Residue swaps in a minibinder against a Xanthomonadaceae phage-related protein

The target was a phage-related protein from Xanthomonadaceae.

Target sequence: MRLRLLTSGQWQVAALIDDRDRCEVLEALNALAANKQTEATAAGFRVWWEQIPAEGPRQLSDAVYHRVDAKNEIYEFCKRAHRVLCFEAGGRLIVCSHVMPKGTQKTPKKEVERAVKLKKEYERALVNGGVEIVEDDE

Starting binder: QRRRFPLGPNAQIPFLERYIAELERELAALRASGASEKAIRNAEHELEAAQRLLEKAKEYAEEEEEEQ

Computed backbone of the complex, before any changes:
Amino acid sequence: MRLRLLTSGQWQVAALIDDRDRCEVLEALNALAANKQTEATAAGFRVWWEQIPAEGPRQLSDAVYHRVDAKNEIYEFCKRAHRVLCFEAGGRLIVCSHVMPKGTQKTPKKEVERAVKLKKEYERALVNGGVEIVEDDE
Amino acid sequence: QRRRFPLGPNAQIPFLERYIAELERELAALRASGASEKAIRNAEHELEAAQRLLEKAKEYAEEEEEEQ
Repeated sequence: MRLRLLTSGQWQVAALIDDRDRCEVLEALNALAANKQTEATAAGFRVWWEQIPAEGPRQLSDAVYHRVDAKNEIYEFCKRAHRVLCFEAGGRLIVCSHVMPKGTQKTPKKEVERAVKLKKEYERALVNGGVEIVEDDE
Repeated sequence: QRRRFPLGPNAQIPFLERYIAELERELAALRASGASEKAIRNAEHELEAAQRLLEKAKEYAEEEEEEQ
């Protein structure tokens, strides 16, 4: 399993690179950044990820970062009209599942289940020694 | 022209500068509307965090140039 490093501060934030060498989370963030209506949302996620304190993202306010599934410990970052579903992977690493609009309702069960599936795939890959974090080339 | 989510420090600078300008406008609007002390302080905190990150990005960009 390969993960794209999105930001690195006291904690790392990364996202899945798929079998086609695409990072859905990065593509979604690029789409937000490319539109003037949503550029501030993308910038806000970056600022929050870069300033995650050493103690972890749970030190951020509940408006910014909160749990959406207690059983599997799925969390989300919220900025304006968007959410990024994620989990804490250990070793000061956050793995993002996907970006979604908030819409008019709470995070749908199907979106939480998608993040849970990725978390289980990550855990399996970790046991097999098959997790690589890909950093950006200068 | 092409606005992307920055992965490196040089790409971060204009991205953060635009974000800071928007945060300044939002903070000014909160103050003018008589928003709560908590709402104003939260907006100030977010602005300060973005400013610190911009300063850090500029420092990294300068260090890279000197190492060349």

All structures and effects described here were computed, and none was measured experimentally.

1. The mutant N42R/K56R outperformed the starting binder in silico and became the working design. Neither position, both in the binder's second helix, held a steady target contact before or after, so the contacts did not explain the gain.

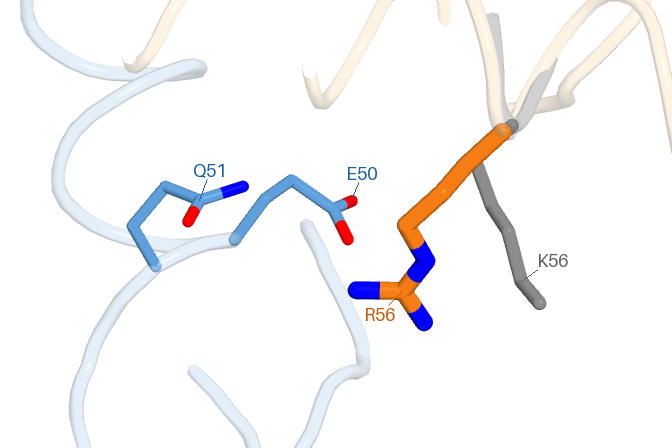
The binder's K56R swap near target E50 and Q51, with the old side chain gray, the new one orange and target residues blue. Each close-up shows one of several predicted models, with close polar atoms joined by dashes; the text follows the consensus of the predictions, so the two can differ.

2. R4S, in the binder's N-terminal loop, was computed to be strongly unfavorable and was dropped. The arginine had only grazed target N30 and A33, yet the mutant could not be placed reliably on the target. Such light contact left the size of the loss unexplained.

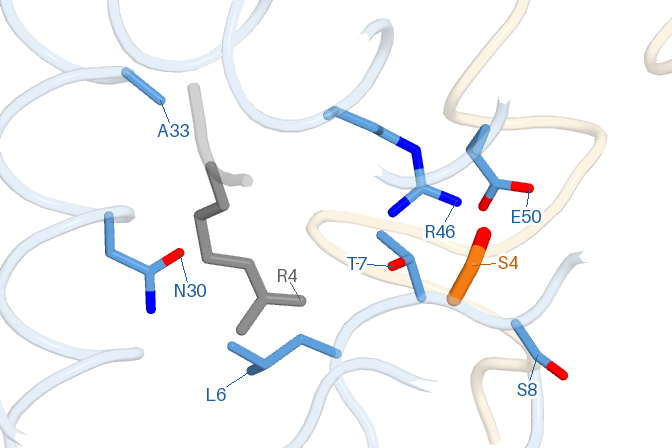
R4S laid onto the earlier pose, near target N30, A33 and R46.

3. Y19E with E64R underperformed badly in silico, and no dependable complex emerged. From the first helix, binder Y19 had covered target A40, A43, G44 and V47 and hydrogen-bonded to K79, while E64 in the second helix had no lasting contact. A charge on that largely nonpolar patch was the likelier cause, although the swaps were not separated.

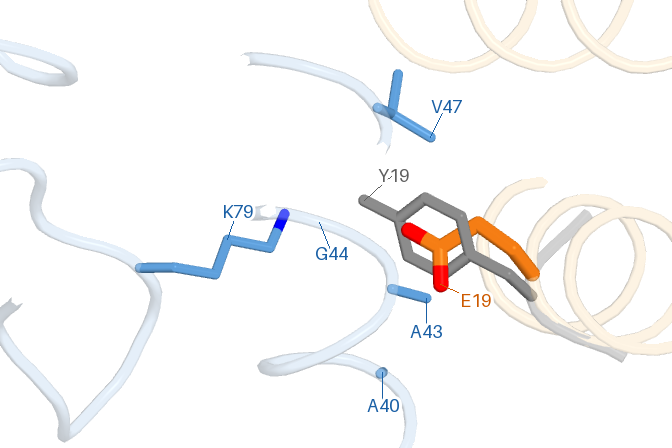
Y19E laid onto the earlier pose, beside target A40, A43, G44, V47 and K79.

4. A49T, in the second helix, was computed to be unfavorable and was not kept. Alanine had just reached target V47 and Q51, and the larger threonine rested against both. Closer contact was therefore not enough to improve this design.

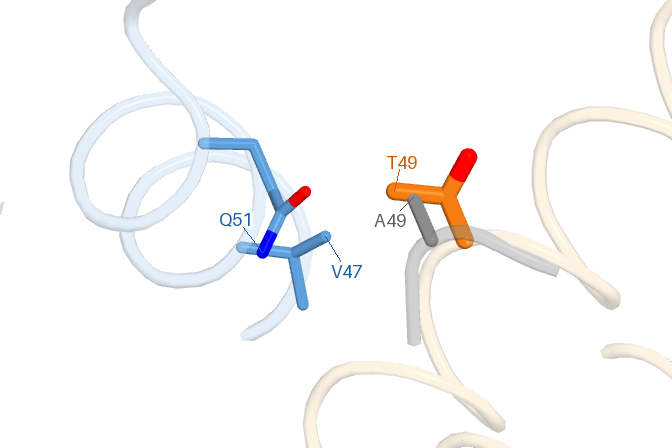
A49T beside target V47 and Q51.

5. With H45K, also in the second helix, the mutant outperformed the working design in silico and replaced it. Neither side chain engaged the target steadily. Lysine generally favors helices more than histidine does, so the benefit may have been indirect.

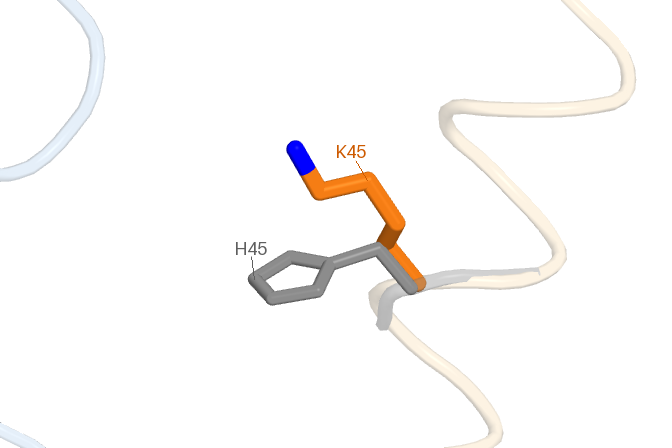
H45K, with no target residue close enough to be drawn.

6. The pair R3F/E26Q was computed to be highly unfavorable, leaving the binder's placement uncertain. Binder R3, in the loop, had formed a salt bridge with target E39, and binder E26, in the first helix, another with target R80. Neutral replacements could supply neither, though the blame could not be apportioned.

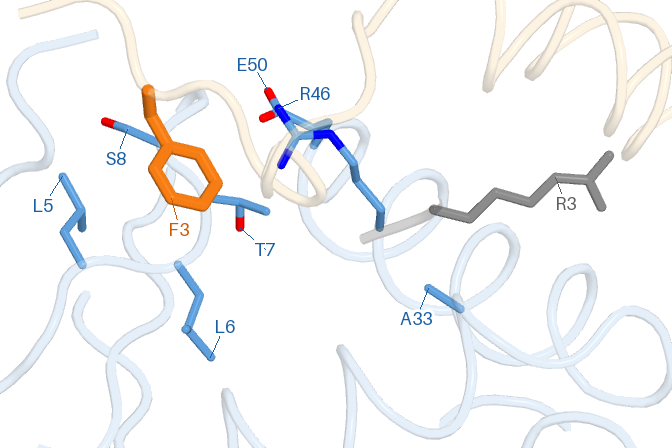
R3F laid onto the earlier pose, near target L6, T7, A33 and R46.

7. F5R and E46D together underperformed by a wide margin in silico and gave no trustworthy pose. The binder's loop residue F5 had nestled among target L26, L29, A42, R46 and W49, a mostly hydrophobic site that probably suited arginine poorly. In the second helix, aspartate kept the charge of E46 but shortened its reach toward its salt-bridge partner, target K79. Either swap could have contributed.

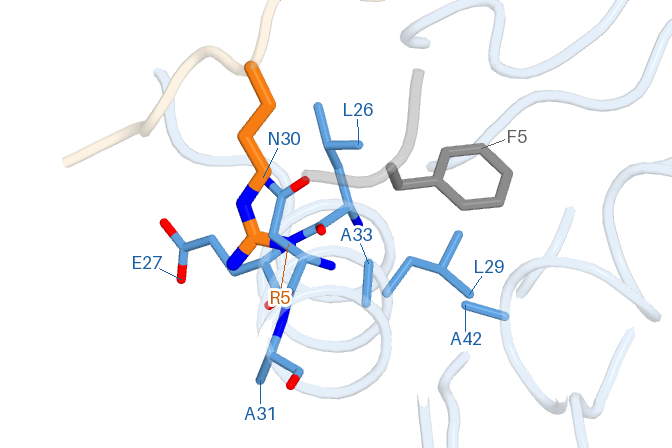
F5R laid onto the earlier pose, near target L26, L29, N30 and A42.

8. E46K alone was computed to be strongly unfavorable, again without a reliable complex. It put a positive charge where the binder's glutamate had paired with target K79, so repulsion was a plausible cause.

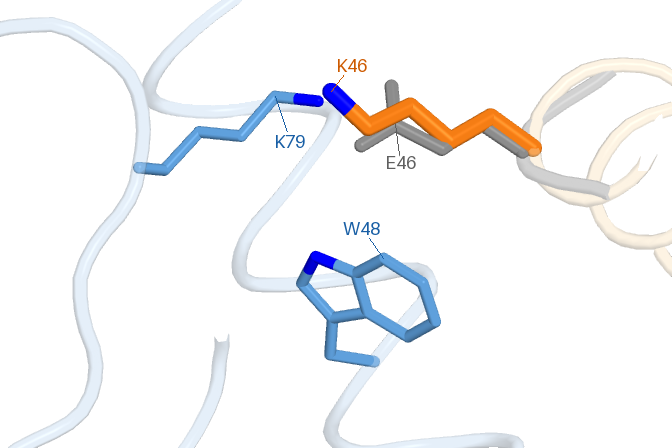
E46K laid onto the earlier pose, beside target W48 and K79.

9. F15I, in the first helix, outperformed the working design in silico and was carried forward. Phenylalanine had lain against target E39, A42, A43 and R46, whereas the smaller isoleucine met A33 and E39, and the pose shifted. Binder L7 gained contact with target A33, binder R42 with target S61, and binder E46 with target V47. Meanwhile, binder R3 lost its bridge to target E39, and binder F5 left target L26 and L29. The gain may have come from this overall reseating.

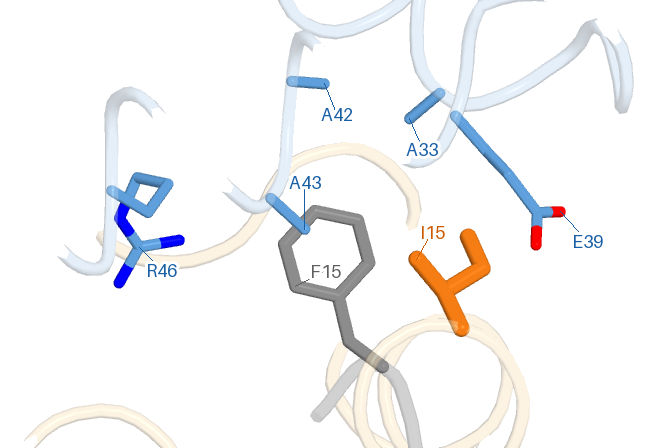
F15I among target A33, E39, A42, A43 and R46.

10. The second-helix mutant K45R/E46M underperformed in silico and was set aside. Position 45 brushed target Q51 with either side chain. In the shifted pose, binder E46 had contacted target V47 and W48 and hydrogen-bonded to W48. Methionine kept those contacts and added Q51 but lost the hydrogen bond, suggesting that a polar group suited this position, though K45R may have shared the cost.

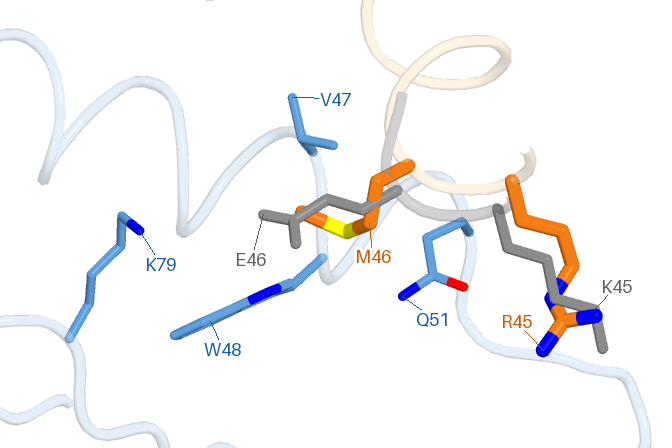
E46M and K45R near target V47, W48, Q51 and K79.

11. Y19L was computed to be very unfavorable, with no convincing placement on the target. Leucine preserved hydrophobic character but lacked the flat ring that had spanned target A40, A43, G44 and V47, and it could not hydrogen-bond to K79. Together with the glutamate mutant, this suggested that the site needed tyrosine's shape, its hydroxyl or both.

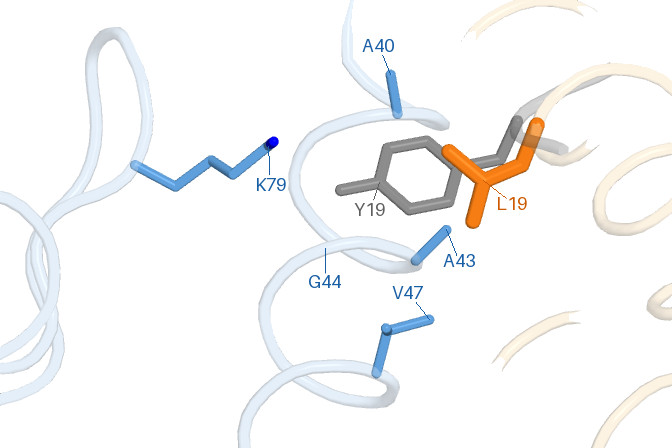
Y19L laid onto the earlier pose, beside target A40, A43, G44, V47 and K79.

12. The loop swaps R3Y and F5M were computed to be roughly neutral and were not adopted. Binder R3 had touched target E138 while lying near the like-charged target R4. Tyrosine instead lay along target L5, L6, T7 and R46 and hydrogen-bonded to R46. At position 5, methionine kept only a trace of phenylalanine's contact with target R46, so a gain and a loss may have cancelled.

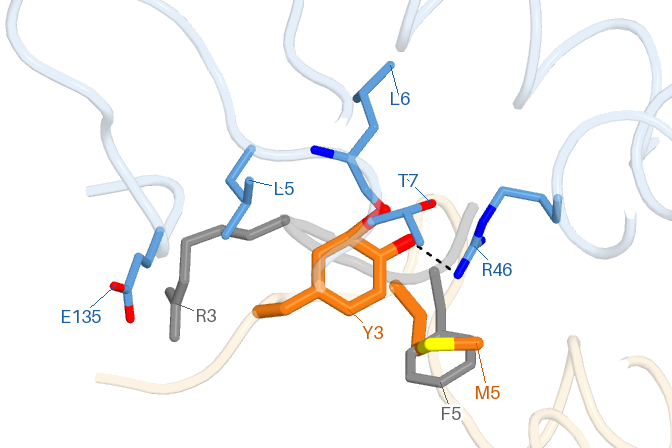
R3Y and F5M near target L5, L6, T7 and R46, with the old binder laid onto the new pose.

13. R18A with E22D, both in the first helix, underperformed severely in silico. Alanine gave up the salt bridge from binder R18 to target E39, and the shorter aspartate lost glutamate's faint contact with target A40 and R80. The missing bridge seemed the larger loss, but neither swap was tested alone.

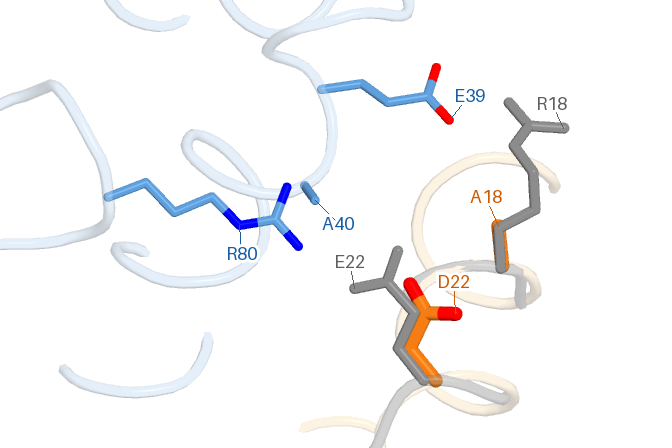
R18A and E22D near target E39, A40 and R80.

14. The mutant F5W/L53F was computed to be markedly unfavorable. In the loop, tryptophan leaned on target R46 as phenylalanine had. In the second helix, binder L53 had fitted against target R46, V47 and E50, but its aromatic replacement retained only R46. One or both larger rings probably fitted poorly.

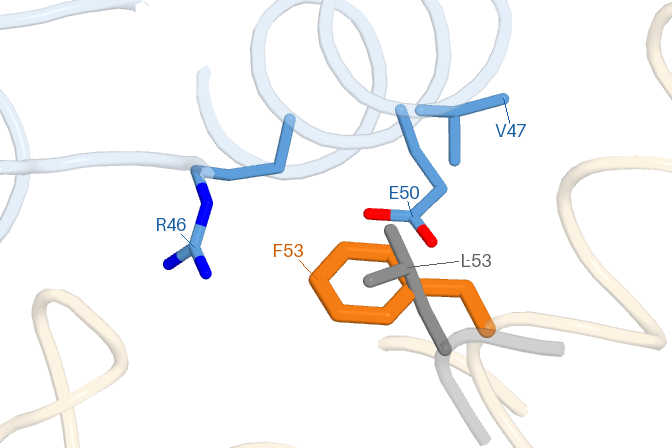
L53F beside target R46, V47 and E50.

15. L16V, in the first helix, made no appreciable difference in silico, and leucine stayed. Neither residue held a persistent target contact. Binder E46 lost contact with target V47, and binder L53 with target E50, at no evident cost.

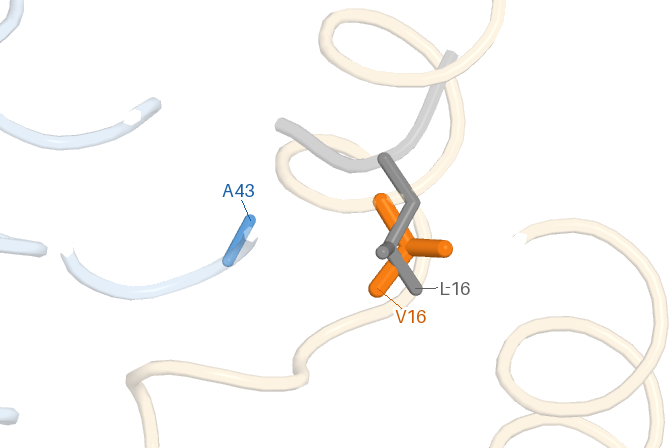
L16V near target A43.

16. Q1V combined with R4S was computed to be favorable, and both loop swaps entered the working design. Glutamine had made no steady contact, whereas valine rested on target L5 and its backbone hydrogen-bonded to target E135 and D136. Serine exchanged arginine's salt bridge with target D136 for contact with target L6. Since R4S alone had been strongly unfavorable earlier, its effect apparently depended on V1 or on the shifted pose.

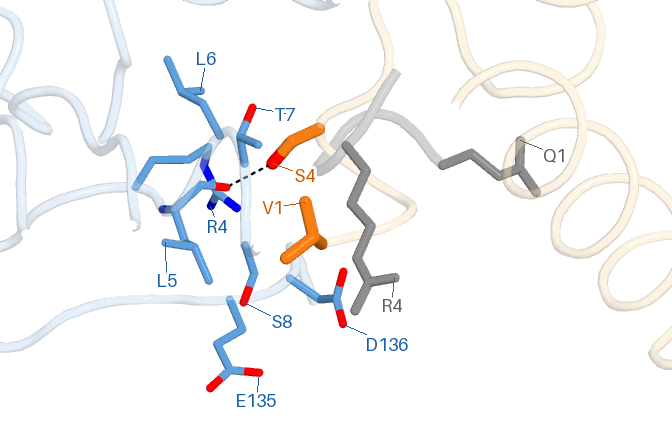
R4S and Q1V near target L5, L6, E135 and D136.

17. P6Y with L53N greatly underperformed the working design in silico. The loop proline had sat against target L29 and R46; tyrosine hydrogen-bonded to R46 but left L29. Asparagine at position 53 gained a hydrogen bond to target E50 but abandoned V47. Binder V1 also lost its hold on target L5, E135 and D136. The new hydrogen bonds evidently did not repay these losses, and removing proline may have loosened the loop.

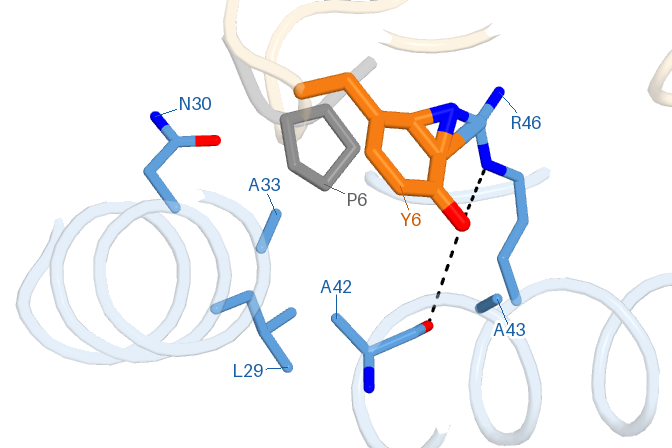
P6Y near target L29, N30, A33 and R46.

18. The reversion I15F was computed to be strongly unfavorable. Isoleucine had contacted target A33 and E39, and restoring the ring left no reliable pose. Phenylalanine had been accommodated in the starting binder, so the intervening swaps may have made the design more dependent on the smaller residue.

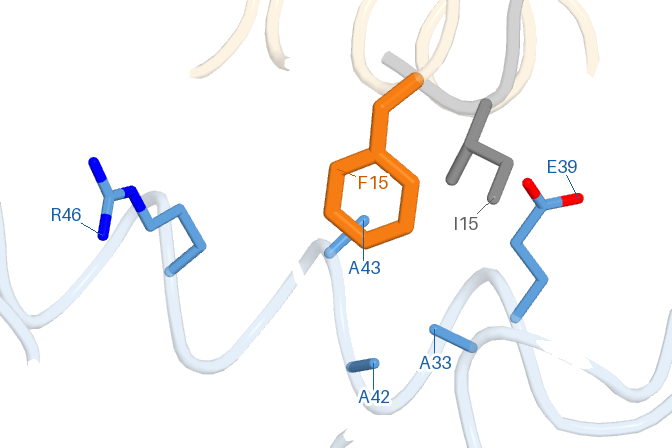
I15F laid onto the earlier pose, among target A33, E39, A42, A43 and R46.

19. E46N together with A49T outperformed the working design in silico, and both were kept. Binder position 46 traded its contact and hydrogen bond with target W48 for a hydrogen bond to Q51. Threonine added target V47 to alanine's contacts with E50 and Q51. Binder F5 settled against target L26, L29 and W49, although binder V1, P6 and A50 lost contacts with target E135, L29 and V47, respectively. A49T had been unfavorable alone in an earlier design, so the benefit could not be assigned to either swap.

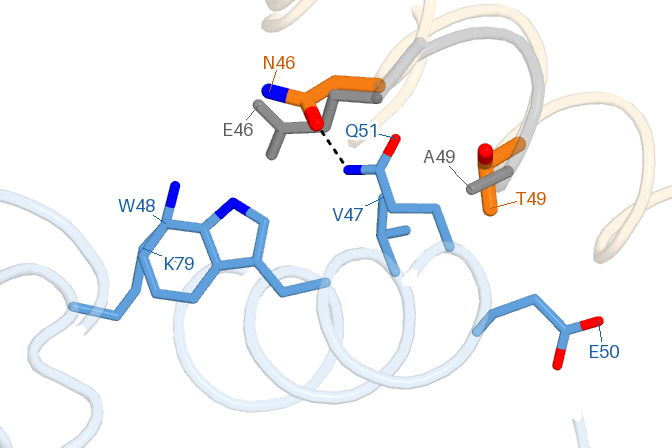
E46N and A49T near target V47, W48, E50, Q51 and K79.

This last mutant was the best overall. It carried Q1V, R4S, F15I, N42R, H45K, E46N, A49T and K56R, far outperformed the starting binder in silico, and had a confidently predicted interface.

Final binder: VRRSFPLGPNAQIPILERYIAELERELAALRASGASEKAIRRAEKNLETAQRLLERAKEYAEEEEEEQ

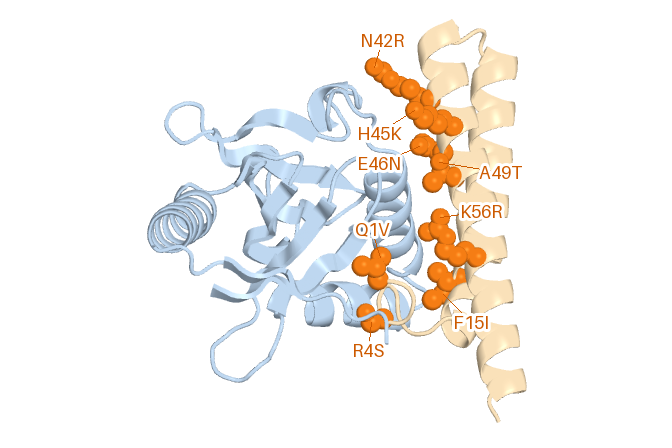
The final complex, with the target pale blue, the binder pale orange and side chains that differ from the start as orange spheres.

The predictions favored a binder that covered the target's nonpolar patches with well-sized side chains. Single swaps gave the clearest support to Y19, lying over target A40, A43, G44 and V47 and hydrogen-bonding to K79, and to the compact I15 against target A33 and E39. Evidence from paired swaps supported F5 against target L26, L29, R46 and W49, P6 against target R46, and L53 against target R46, V47 and E50.

Around this core, the favored design placed complementary charges: binder R18 with target E39, binder E22 with target R80, binder R56 with target E50, and binder R2 with target E138. Small polar residues completed it, with binder S4 hydrogen-bonding to target N30 and D136, and binder N46 and T49 meeting target Q51. The predictions argued against replacing Y19, restoring the ring at 15, or putting lysine at 46 opposite target K79. Less directly, they disfavored arginine or tryptophan at 5, tyrosine at 6, shortening R18, and aromatic or polar residues at 53. Serine at 4 and threonine at 49 were favored only in combination with other swaps, so neither should be assumed to transfer to another design.